# Side-chain substitutions in a minibinder against a bacterial nucleotidyl transferase domain

A tyrosine projects from an arginine-rich helix of the target, a bacterial polymerase nucleotidyl transferase domain-containing protein. That helix, the loop and strand following it, and a neighbouring acidic loop formed the site addressed by a 70-residue helical minibinder. All structures and binding effects described here were computed, and none was measured.

Target sequence: MKLSREEEIWLRAYCDELKKQLPGQIDRLSVFGSKARGKTHLESDLDILVIINSENASQKREARRIGYFLAADGKVIPSIIAYSRQEWDRRKSSGSSFRRAVERDEVRIL

Starting binder sequence: SVEEVFERLLEIARNRPDADAVDEAIDILADISDTAISRLFIAALTSEDDNSDSVIQLILKALRYLRRNR

Predicted starting complex, target first:
């Protein structure tokens, strides 16, 4: 995994804020995609997976909002995908190519 | 109004290829105040529209361009 200084700062802040605002509700926080594989590209998005324990759509939105708010100065452009545990598990059962690609390369932060 | 700009960005996010959408967002944000941009960002963060995350990303990409060229 290779992140810029700004991306490392954002990721630490995101992890801390998720724990503060959604305690016990975050099942997984991972970086995936090109930055997880160690490829450096100045204009690549920072791909983030969040898996939450709740089926509540507002909790998925809140997890994304926390991350986007922390990026308001435009120094980092995160791309945050949030799933419930059930939605993520269903992708394993269905043989999702997206899930397989993520699991191959992801770097777990939580 | 901030609401009118937000609705325009939603339409752009829904209907444009990503590169064209970013170019249009740059033009829009270049013409409004920093206070209006902040209010627009908050509007996008509080919206329940399915495309609101796409608008947030357009705003961030446009701001990165505008900040680089200031």
């Amino acid at each position: 995994m290779k992140l810029s200084r700004e991306e490392e700062i954002w990721l630490r802040a995101y992890c801390d804020e998720l724990k503060k605002q959604l305690p016990g509700q975050i099942d997984r926080l991972s970086v995936f995609g090109s930055k997880a594989r160690g490829k450096t590209h100045l204009e690549s998005d920072l791909d983030i997976l969040v898996i939450i324990n709740s089926e509540n759509a507002s909790q998925k939105r809140e997890a994304r909002r926390i991350g986007y708010f922390l990026a308001a100065d435009g120094k980092v452009i995160p791309s945050i995908i949030a799933y419930s545990r059930q939605e993520w598990d269903r992708r394993k059962s269905s043989g999702s190519s997206f899930r397989r690609a993520v699991e191959r390369d992801e770097v777990r932060i939580l | 109004s901030v609401e009118e700009v937000f609705e325009r960005l939603l339409e752009i996010a829904r209907n444009r290829p990503d590169a064209d959408a970013v170019d249009e967002a740059i033009d829009i944000l270049a013409d409004i105040s920093d206070t209006a941009i902040s209010r627009l960002f908050i509007a996008a963060l509080t919206s329940e529209d399915d495309n609101s995350d796409s608008v947030i990303q357009l705003i961030l990409k446009a701001l990165r361009y505008l900040r680089r060229n200031r």

The binder initially presented its third and fourth helices to the site, with Leu45, Asp53 and Ile56 gathered around the target's Tyr68. Each candidate was made from the best design so far, termed the incumbent, and compared with it. Substitutions always refer to the binder.

## E48Q/R64T

The first candidate neutralized the binder's Glu48, a loop residue grazing target Arg61, and shortened its Arg64, which lay against target Ile77 from helix 4. The pair was predicted to destabilize the complex and was discarded. No reliable binding arrangement emerged. Either the lost negative charge or the lost reach toward Ile77 could have been responsible.

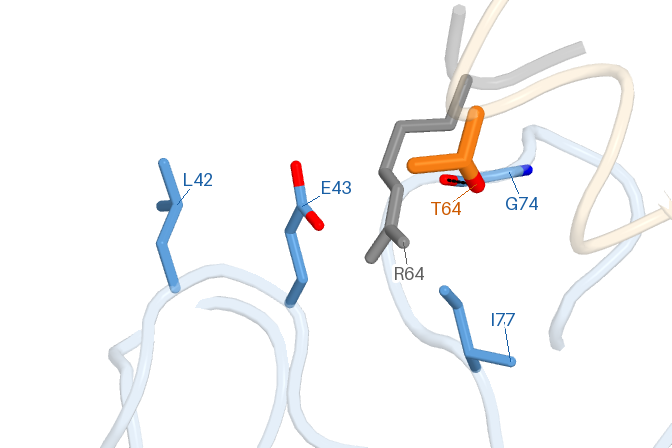
R64T near target Glu43 and Ile77, with the old side chain in gray, the new one in orange and target residues in blue. Throughout, dashed lines are the polar contacts of just the one model drawn; the text counts only contacts that most of the models share.

## I42F/L45E

In binder helix 3, Ile42 had no persistent partner, whereas Leu45 rested against target Arg65, Tyr68 and Phe69 and hydrogen-bonded to Arg65 through its backbone. With phenylalanine and glutamate in their places, the candidate underperformed in silico and could not be positioned with confidence. A carboxylate is a plausible misfit beside two aromatic rings, although this pair did not isolate its effect.

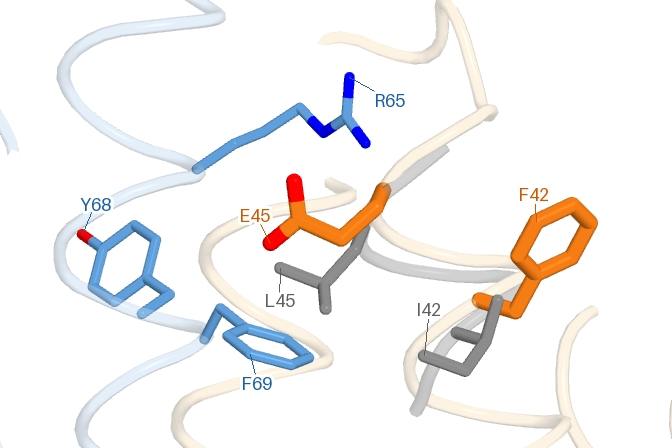
L45E/I42F laid onto the earlier design's pose, beside target Arg65, Tyr68 and Phe69.

## K61R

The binder's Lys61, in helix 4, leaned on target Ile77. Exchanging it for arginine was predicted to be neutral, so lysine stayed. The arginine preserved that contact and added a salt bridge to target Asp45, perhaps too exposed to solvent to yield a net gain.

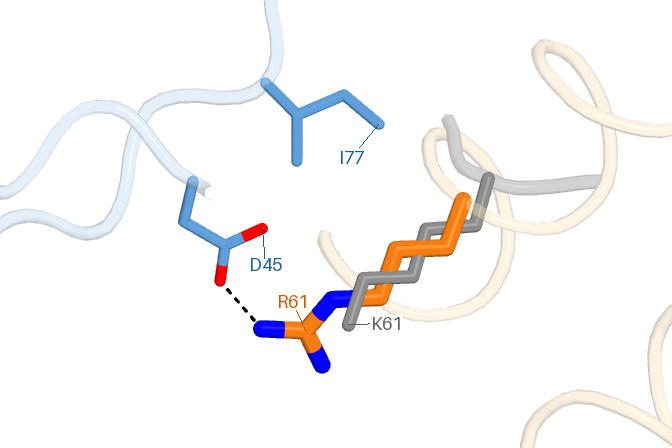
K61R with target Asp45 and Ile77.

## R67M

Near the end of helix 4, binder Arg67 only brushed target Asp73 and Gly74. Methionine left the modelled interaction essentially unchanged and was not adopted. It retained a faint contact with Asp73, suggesting that the positive charge contributed little at this edge of the site.

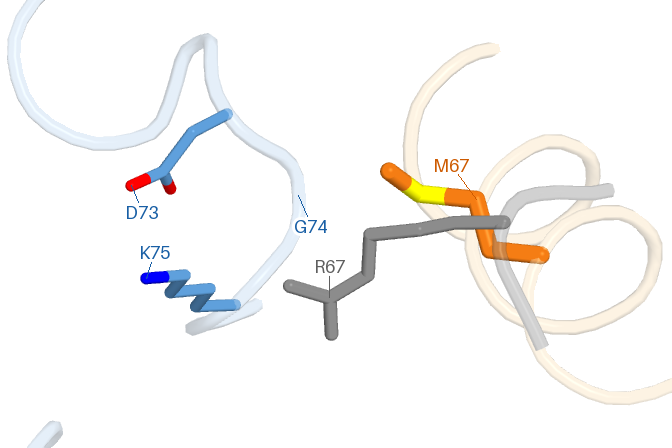
R67M beside target Asp73, Gly74 and Lys75.

## S47D/R67A

This candidate combined aspartate at binder Ser47, a loop residue in marginal contact with target Arg61, with alanine at the similarly peripheral Arg67. The modelled interaction became weaker, and the incumbent stood. The binder's placement was now uncertain, and the slight original contacts did not explain why. The tolerance of methionine at position 67 cast some suspicion on the aspartate, but alanine also removes most of a side chain.

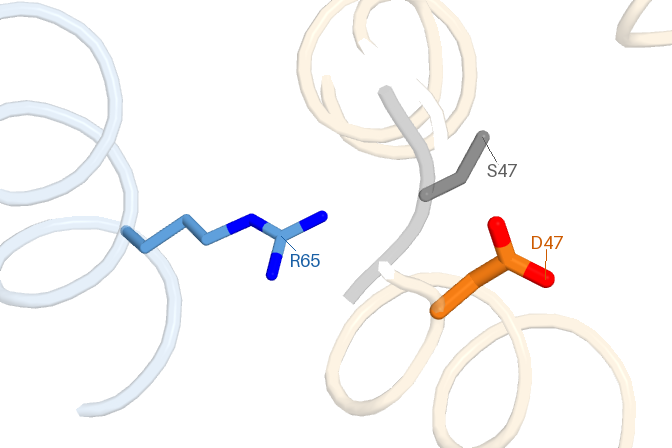
S47D shown with target Arg65.

## I42Q

Binder Ile42, which lacked a lasting contact with the target, was next changed alone to glutamine. The predicted effect was neutral, and isoleucine was retained. The glutamine just reached target Phe69, as might be expected of a position on the fringe of the interface.

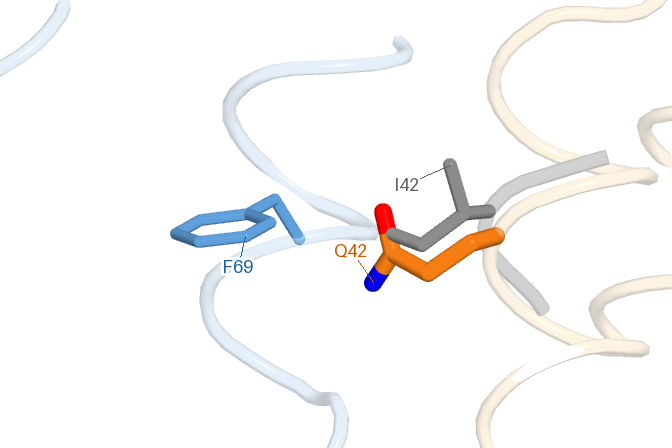
I42Q near target Phe69.

## F41K/R64Y

Binder Phe41, in helix 3, covered target Ala72, while binder Arg64 lay along target Ile77. Replacing them with lysine and tyrosine was predicted to be deleterious, and neither was kept. The model found no dependable pose. Lysine may have been a poor cover for a small nonpolar patch, or a rigid ring a poor stand-in for flexible arginine; the two effects could not be separated.

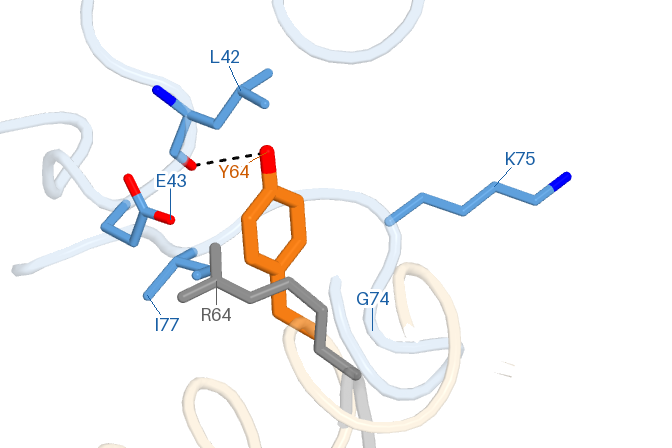
R64Y among target Glu43, Gly74, Lys75 and Ile77.

## L45D

Aspartate alone was substituted for binder Leu45, the residue nestled against target Arg65, Tyr68 and Phe69. This was predicted to destabilize the complex, and leucine remained. The candidate had no well-defined binding mode. Despite the nearby arginine, the position apparently called for nonpolar surface against the rings, where a carboxylate would be costly to strip of water.

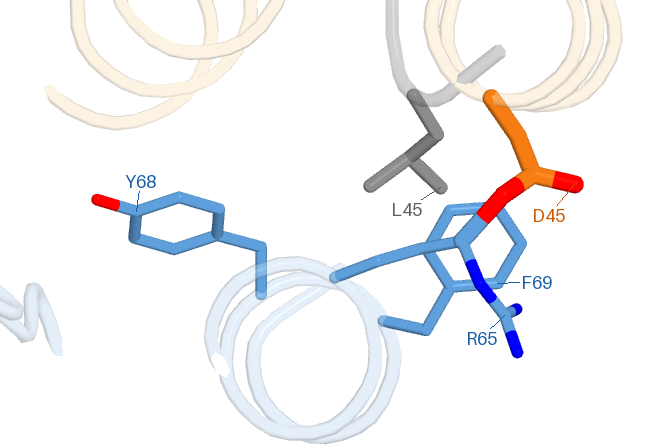
L45D with target Arg65, Tyr68 and Phe69.

## L60K

From the middle of helix 4, binder Leu60 contacted target Ala71 and Ala72. The lysine candidate underperformed the incumbent in silico and was set aside. Its docking was unresolved, probably because a flexible, charged chain could not reproduce the close fit of leucine against two methyl groups.

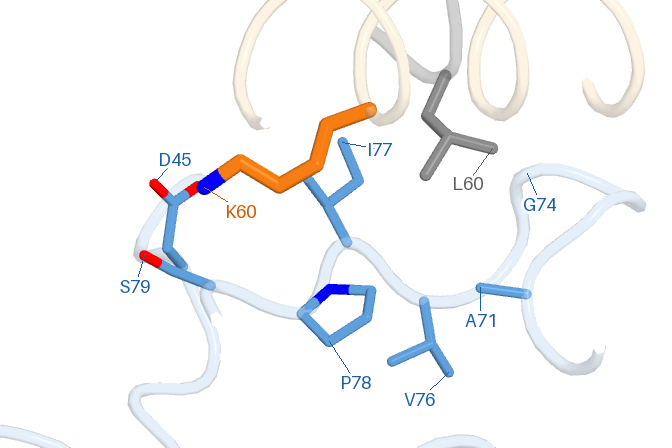
L60K superimposed on the earlier design's pose, near target Ala71, Ile77 and Pro78.

## R67K

Lysine was tested at binder Arg67, which skirted target Asp73 and Gly74. It performed about as well as arginine in silico and was not carried forward. A hydrogen bond formed to the backbone of Asp73, but this peripheral position seemed largely indifferent to which long side chain occupied it.

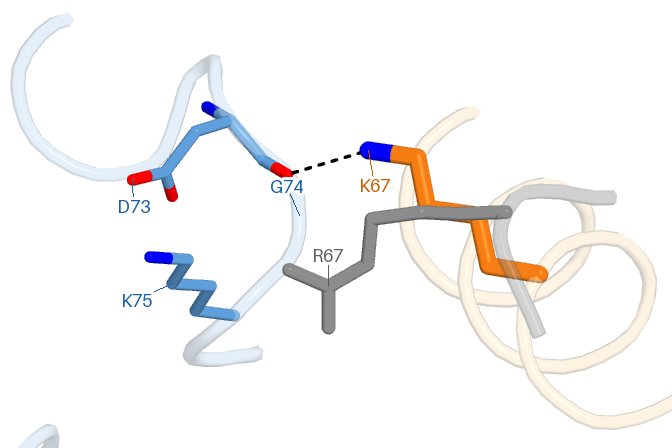
R67K alongside target Asp73, Gly74 and Lys75.

## L45Y

Tyrosine offered an aromatic alternative to binder Leu45 at its contact with target Arg65, Tyr68 and Phe69. The substitution was predicted to be deleterious and was rejected. No trustworthy pose was obtained. Taken with the acidic replacements, this suggested that the position was selective for shape as well as nonpolar character, the ring perhaps being too bulky.

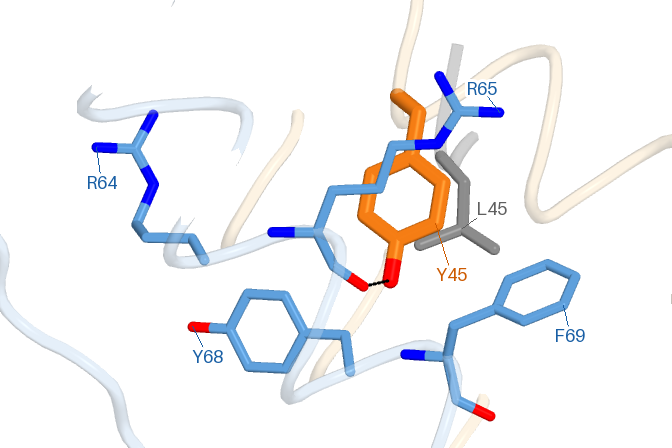
L45Y beside target Arg64, Arg65, Tyr68 and Phe69.

## I56K/Q57E

Two neighbours in binder helix 4 were changed together: Ile56, which lay against target Tyr68, and Gln57, which hydrogen-bonded to the backbone of target Pro78. The modelled interaction weakened, leaving the starting design as incumbent. The model could not settle on a placement. Lysine would put charge against the ring, while glutamate cannot donate a hydrogen bond to a carbonyl and would approach target Asp45, so either might have been at fault.

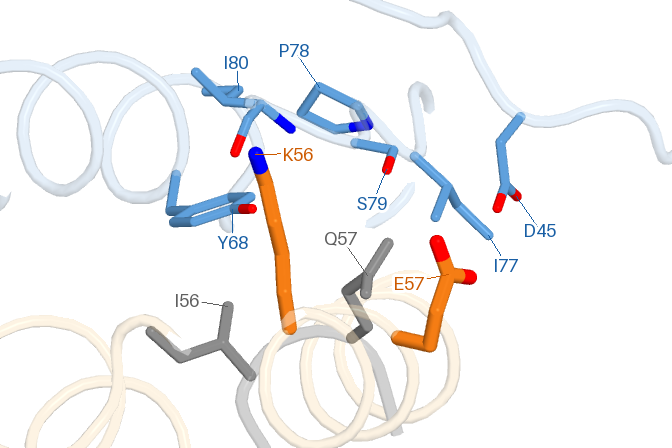
Q57E/I56K overlaid on the earlier design's pose, with target Asp45, Tyr68 and Pro78.

## Q57R

Binder Gln57, the hydrogen-bond partner of the target's Pro78 backbone, was then replaced by arginine. This was predicted to stabilize the complex, and the candidate became the incumbent. Arg57 formed a salt bridge with target Asp45 and lay against Ser79; elsewhere, binder Glu48 gained a salt bridge with target Arg61. The longer, cationic side chain probably suited the acidic loop, consistent with the poorer showing of the pair containing glutamate here.

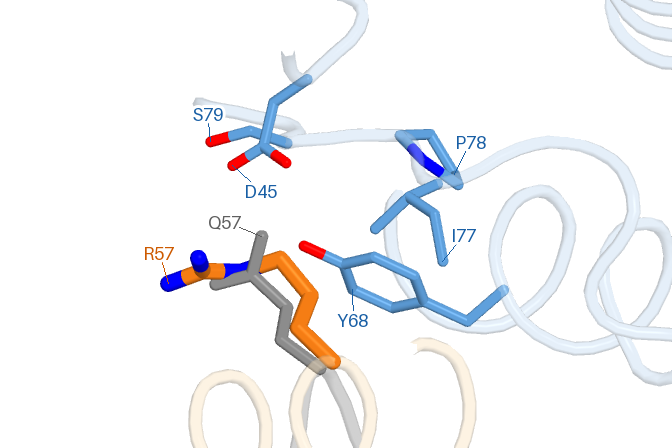
Q57R with target Asp45, Tyr68, Pro78 and Ser79.

## F41Y

On the Q57R background, a hydroxyl was added to binder Phe41, the ring covering target Ala72. The candidate outperformed the incumbent in silico and succeeded it. Tyr41 kept the Ala72 contact and hydrogen-bonded to the backbone of target Tyr68. That bond apparently outweighed two lost contacts, between binder Leu45 and the target's Arg65 side chain and between binder Leu60 and target Ala72.

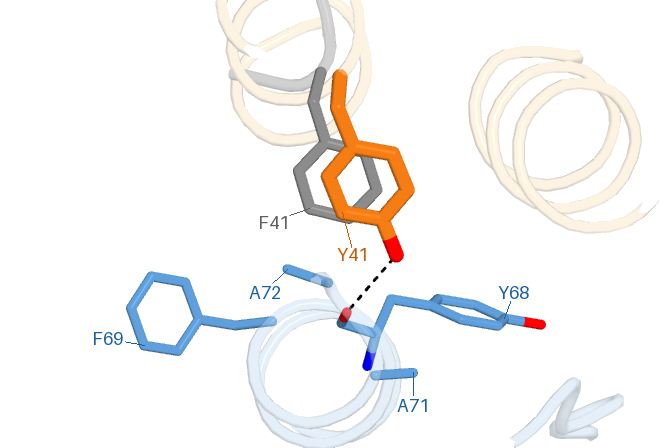
F41Y against target Tyr68, Phe69, Ala71 and Ala72.

## I56H

Histidine was introduced at binder Ile56, which abutted the ring of target Tyr68. The modelled interaction became much weaker, and the substitution was dropped. No credible pose remained. A flat, polar imidazole presumably could not replace a branched hydrocarbon in this space, a reading that also fitted the earlier candidate with lysine here.

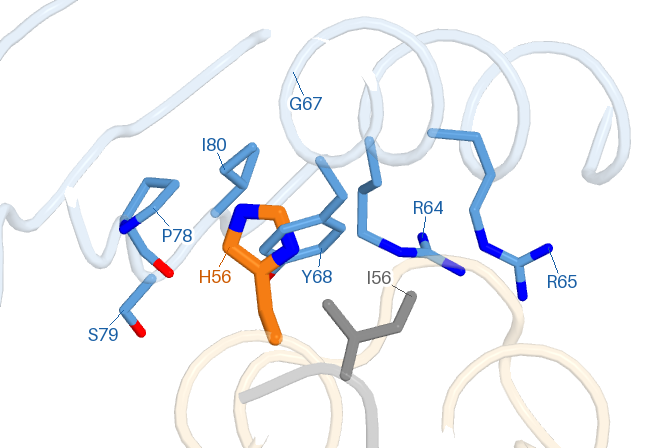
I56H placed on the earlier design's pose, near target Arg64, Tyr68 and Pro78.

## L63K

Binder Leu63, in helix 4, made no consistent contact with the target. Lysine there was predicted to be beneficial and joined Q57R and F41Y in the incumbent. It donated a hydrogen bond to the backbone of target Ala72. Carbonyls at the end of a helix lack their usual partners, which probably made this one a good acceptor for an ammonium group.

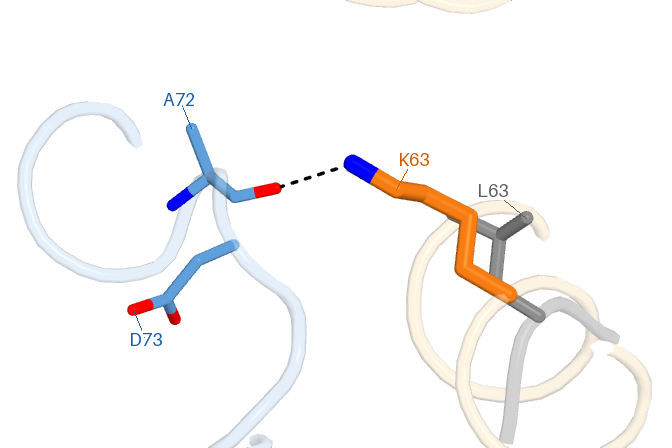
L63K near target Ala72 and Asp73.

## D20T/S52A

Binder Asp20 lay in helix 2, out of regular contact with the target, while Ser52 in helix 4 hydrogen-bonded to target Arg65. With threonine and alanine at these positions, the modelled interaction grew stronger, and both were carried forward. Thr20 still had no target partner, and Ala52 only grazed Arg65, so the contacts did not explain the gain. Alanine may have favored the helix, but neither substitution was tested alone.

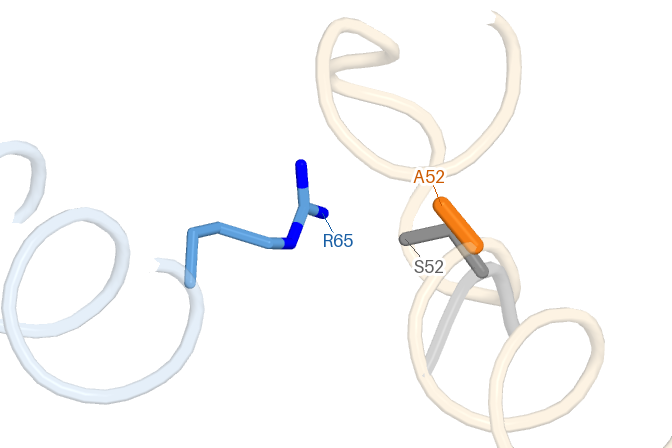
S52A beside target Arg65.

## L60M

In this incumbent, binder Leu60 sat between target Ala71 and Ile77. Methionine was predicted to destabilize the complex severely and was not retained. It nevertheless kept both contacts and extended to target Tyr68 and Pro78, so the contacts alone did not account for the result. As with lysine, a longer, unbranched chain may have fitted less well than compact leucine.

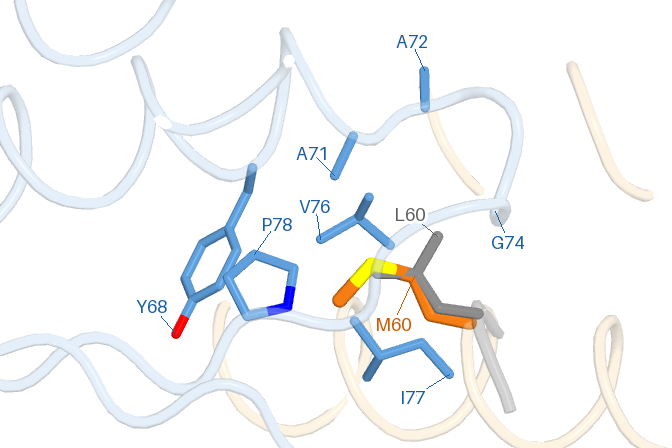
L60M among target Tyr68, Ala71, Ile77 and Pro78.

## D31A

Binder Asp31, in helix 2, had no stable partner on the target. Alanine made no appreciable difference in silico, and the incumbent was kept. The new residue also stayed clear of the target. A salt bridge between binder Lys61 and target Asp45 disappeared, suggesting again that this pairing mattered little.

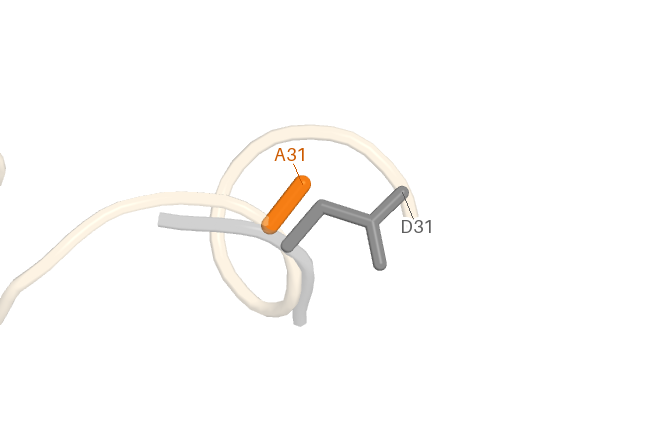
D31A, with no target residue close enough to be drawn.

## The resulting design and the preferences of the site

The best design carried D20T, F41Y, S52A, Q57R and L63K. It far outperformed the starting binder in silico, and its interface was predicted with confidence.

Final binder sequence: SVEEVFERLLEIARNRPDATAVDEAIDILADISDTAISRLYIAALTSEDDNADSVIRLILKAKRYLRRNR

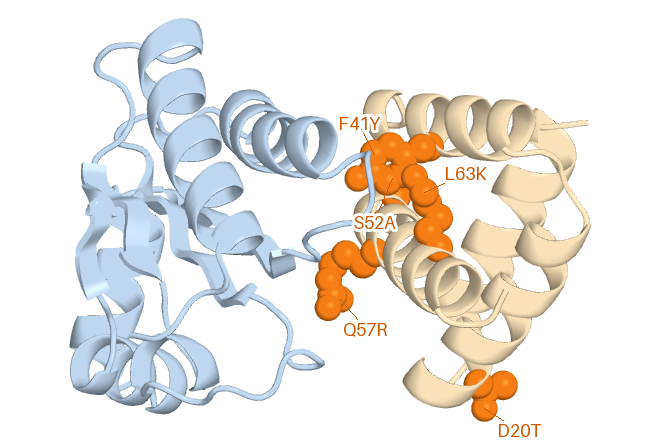
The final complex, with the target in pale blue, the binder in pale orange and side chains that differ from the start as orange spheres.

The predictions favored a core of branched aliphatic side chains on the binder: Leu45 against target Tyr68 and Phe69, Ile56 against Tyr68, and Leu60 against Ala71 and Ile77. Around this core, they favored hydrogen-bond donors directed at the target's backbone, namely Tyr41 to Tyr68 and Lys63 to Ala72. Binder position 57 was best served by arginine, which in the final model paired with target Asp45 while also bonding to the Pro78 backbone.

Charge was complementary across the modelled site. Binder Asp53 paired with target Arg64 and Arg65, the latter also held by the backbone of binder residues 44, 45 and 47. On the acidic side, binder Lys61 met target Asp45 and binder Arg68 met target Glu43. Positions 53 and 68 were never varied, so their importance was untested, whereas binder positions 31, 42, 61 and 67 tolerated the single substitutions tried.

The predictions argued most clearly against introducing charge, rings or longer chains at the core positions where these were tried: even methionine for Leu60 was strongly disfavored. They also gave reason for caution over replacing binder Arg64, adding acid at positions 47 or 57, or putting lysine at position 41, although that evidence came only from paired substitutions.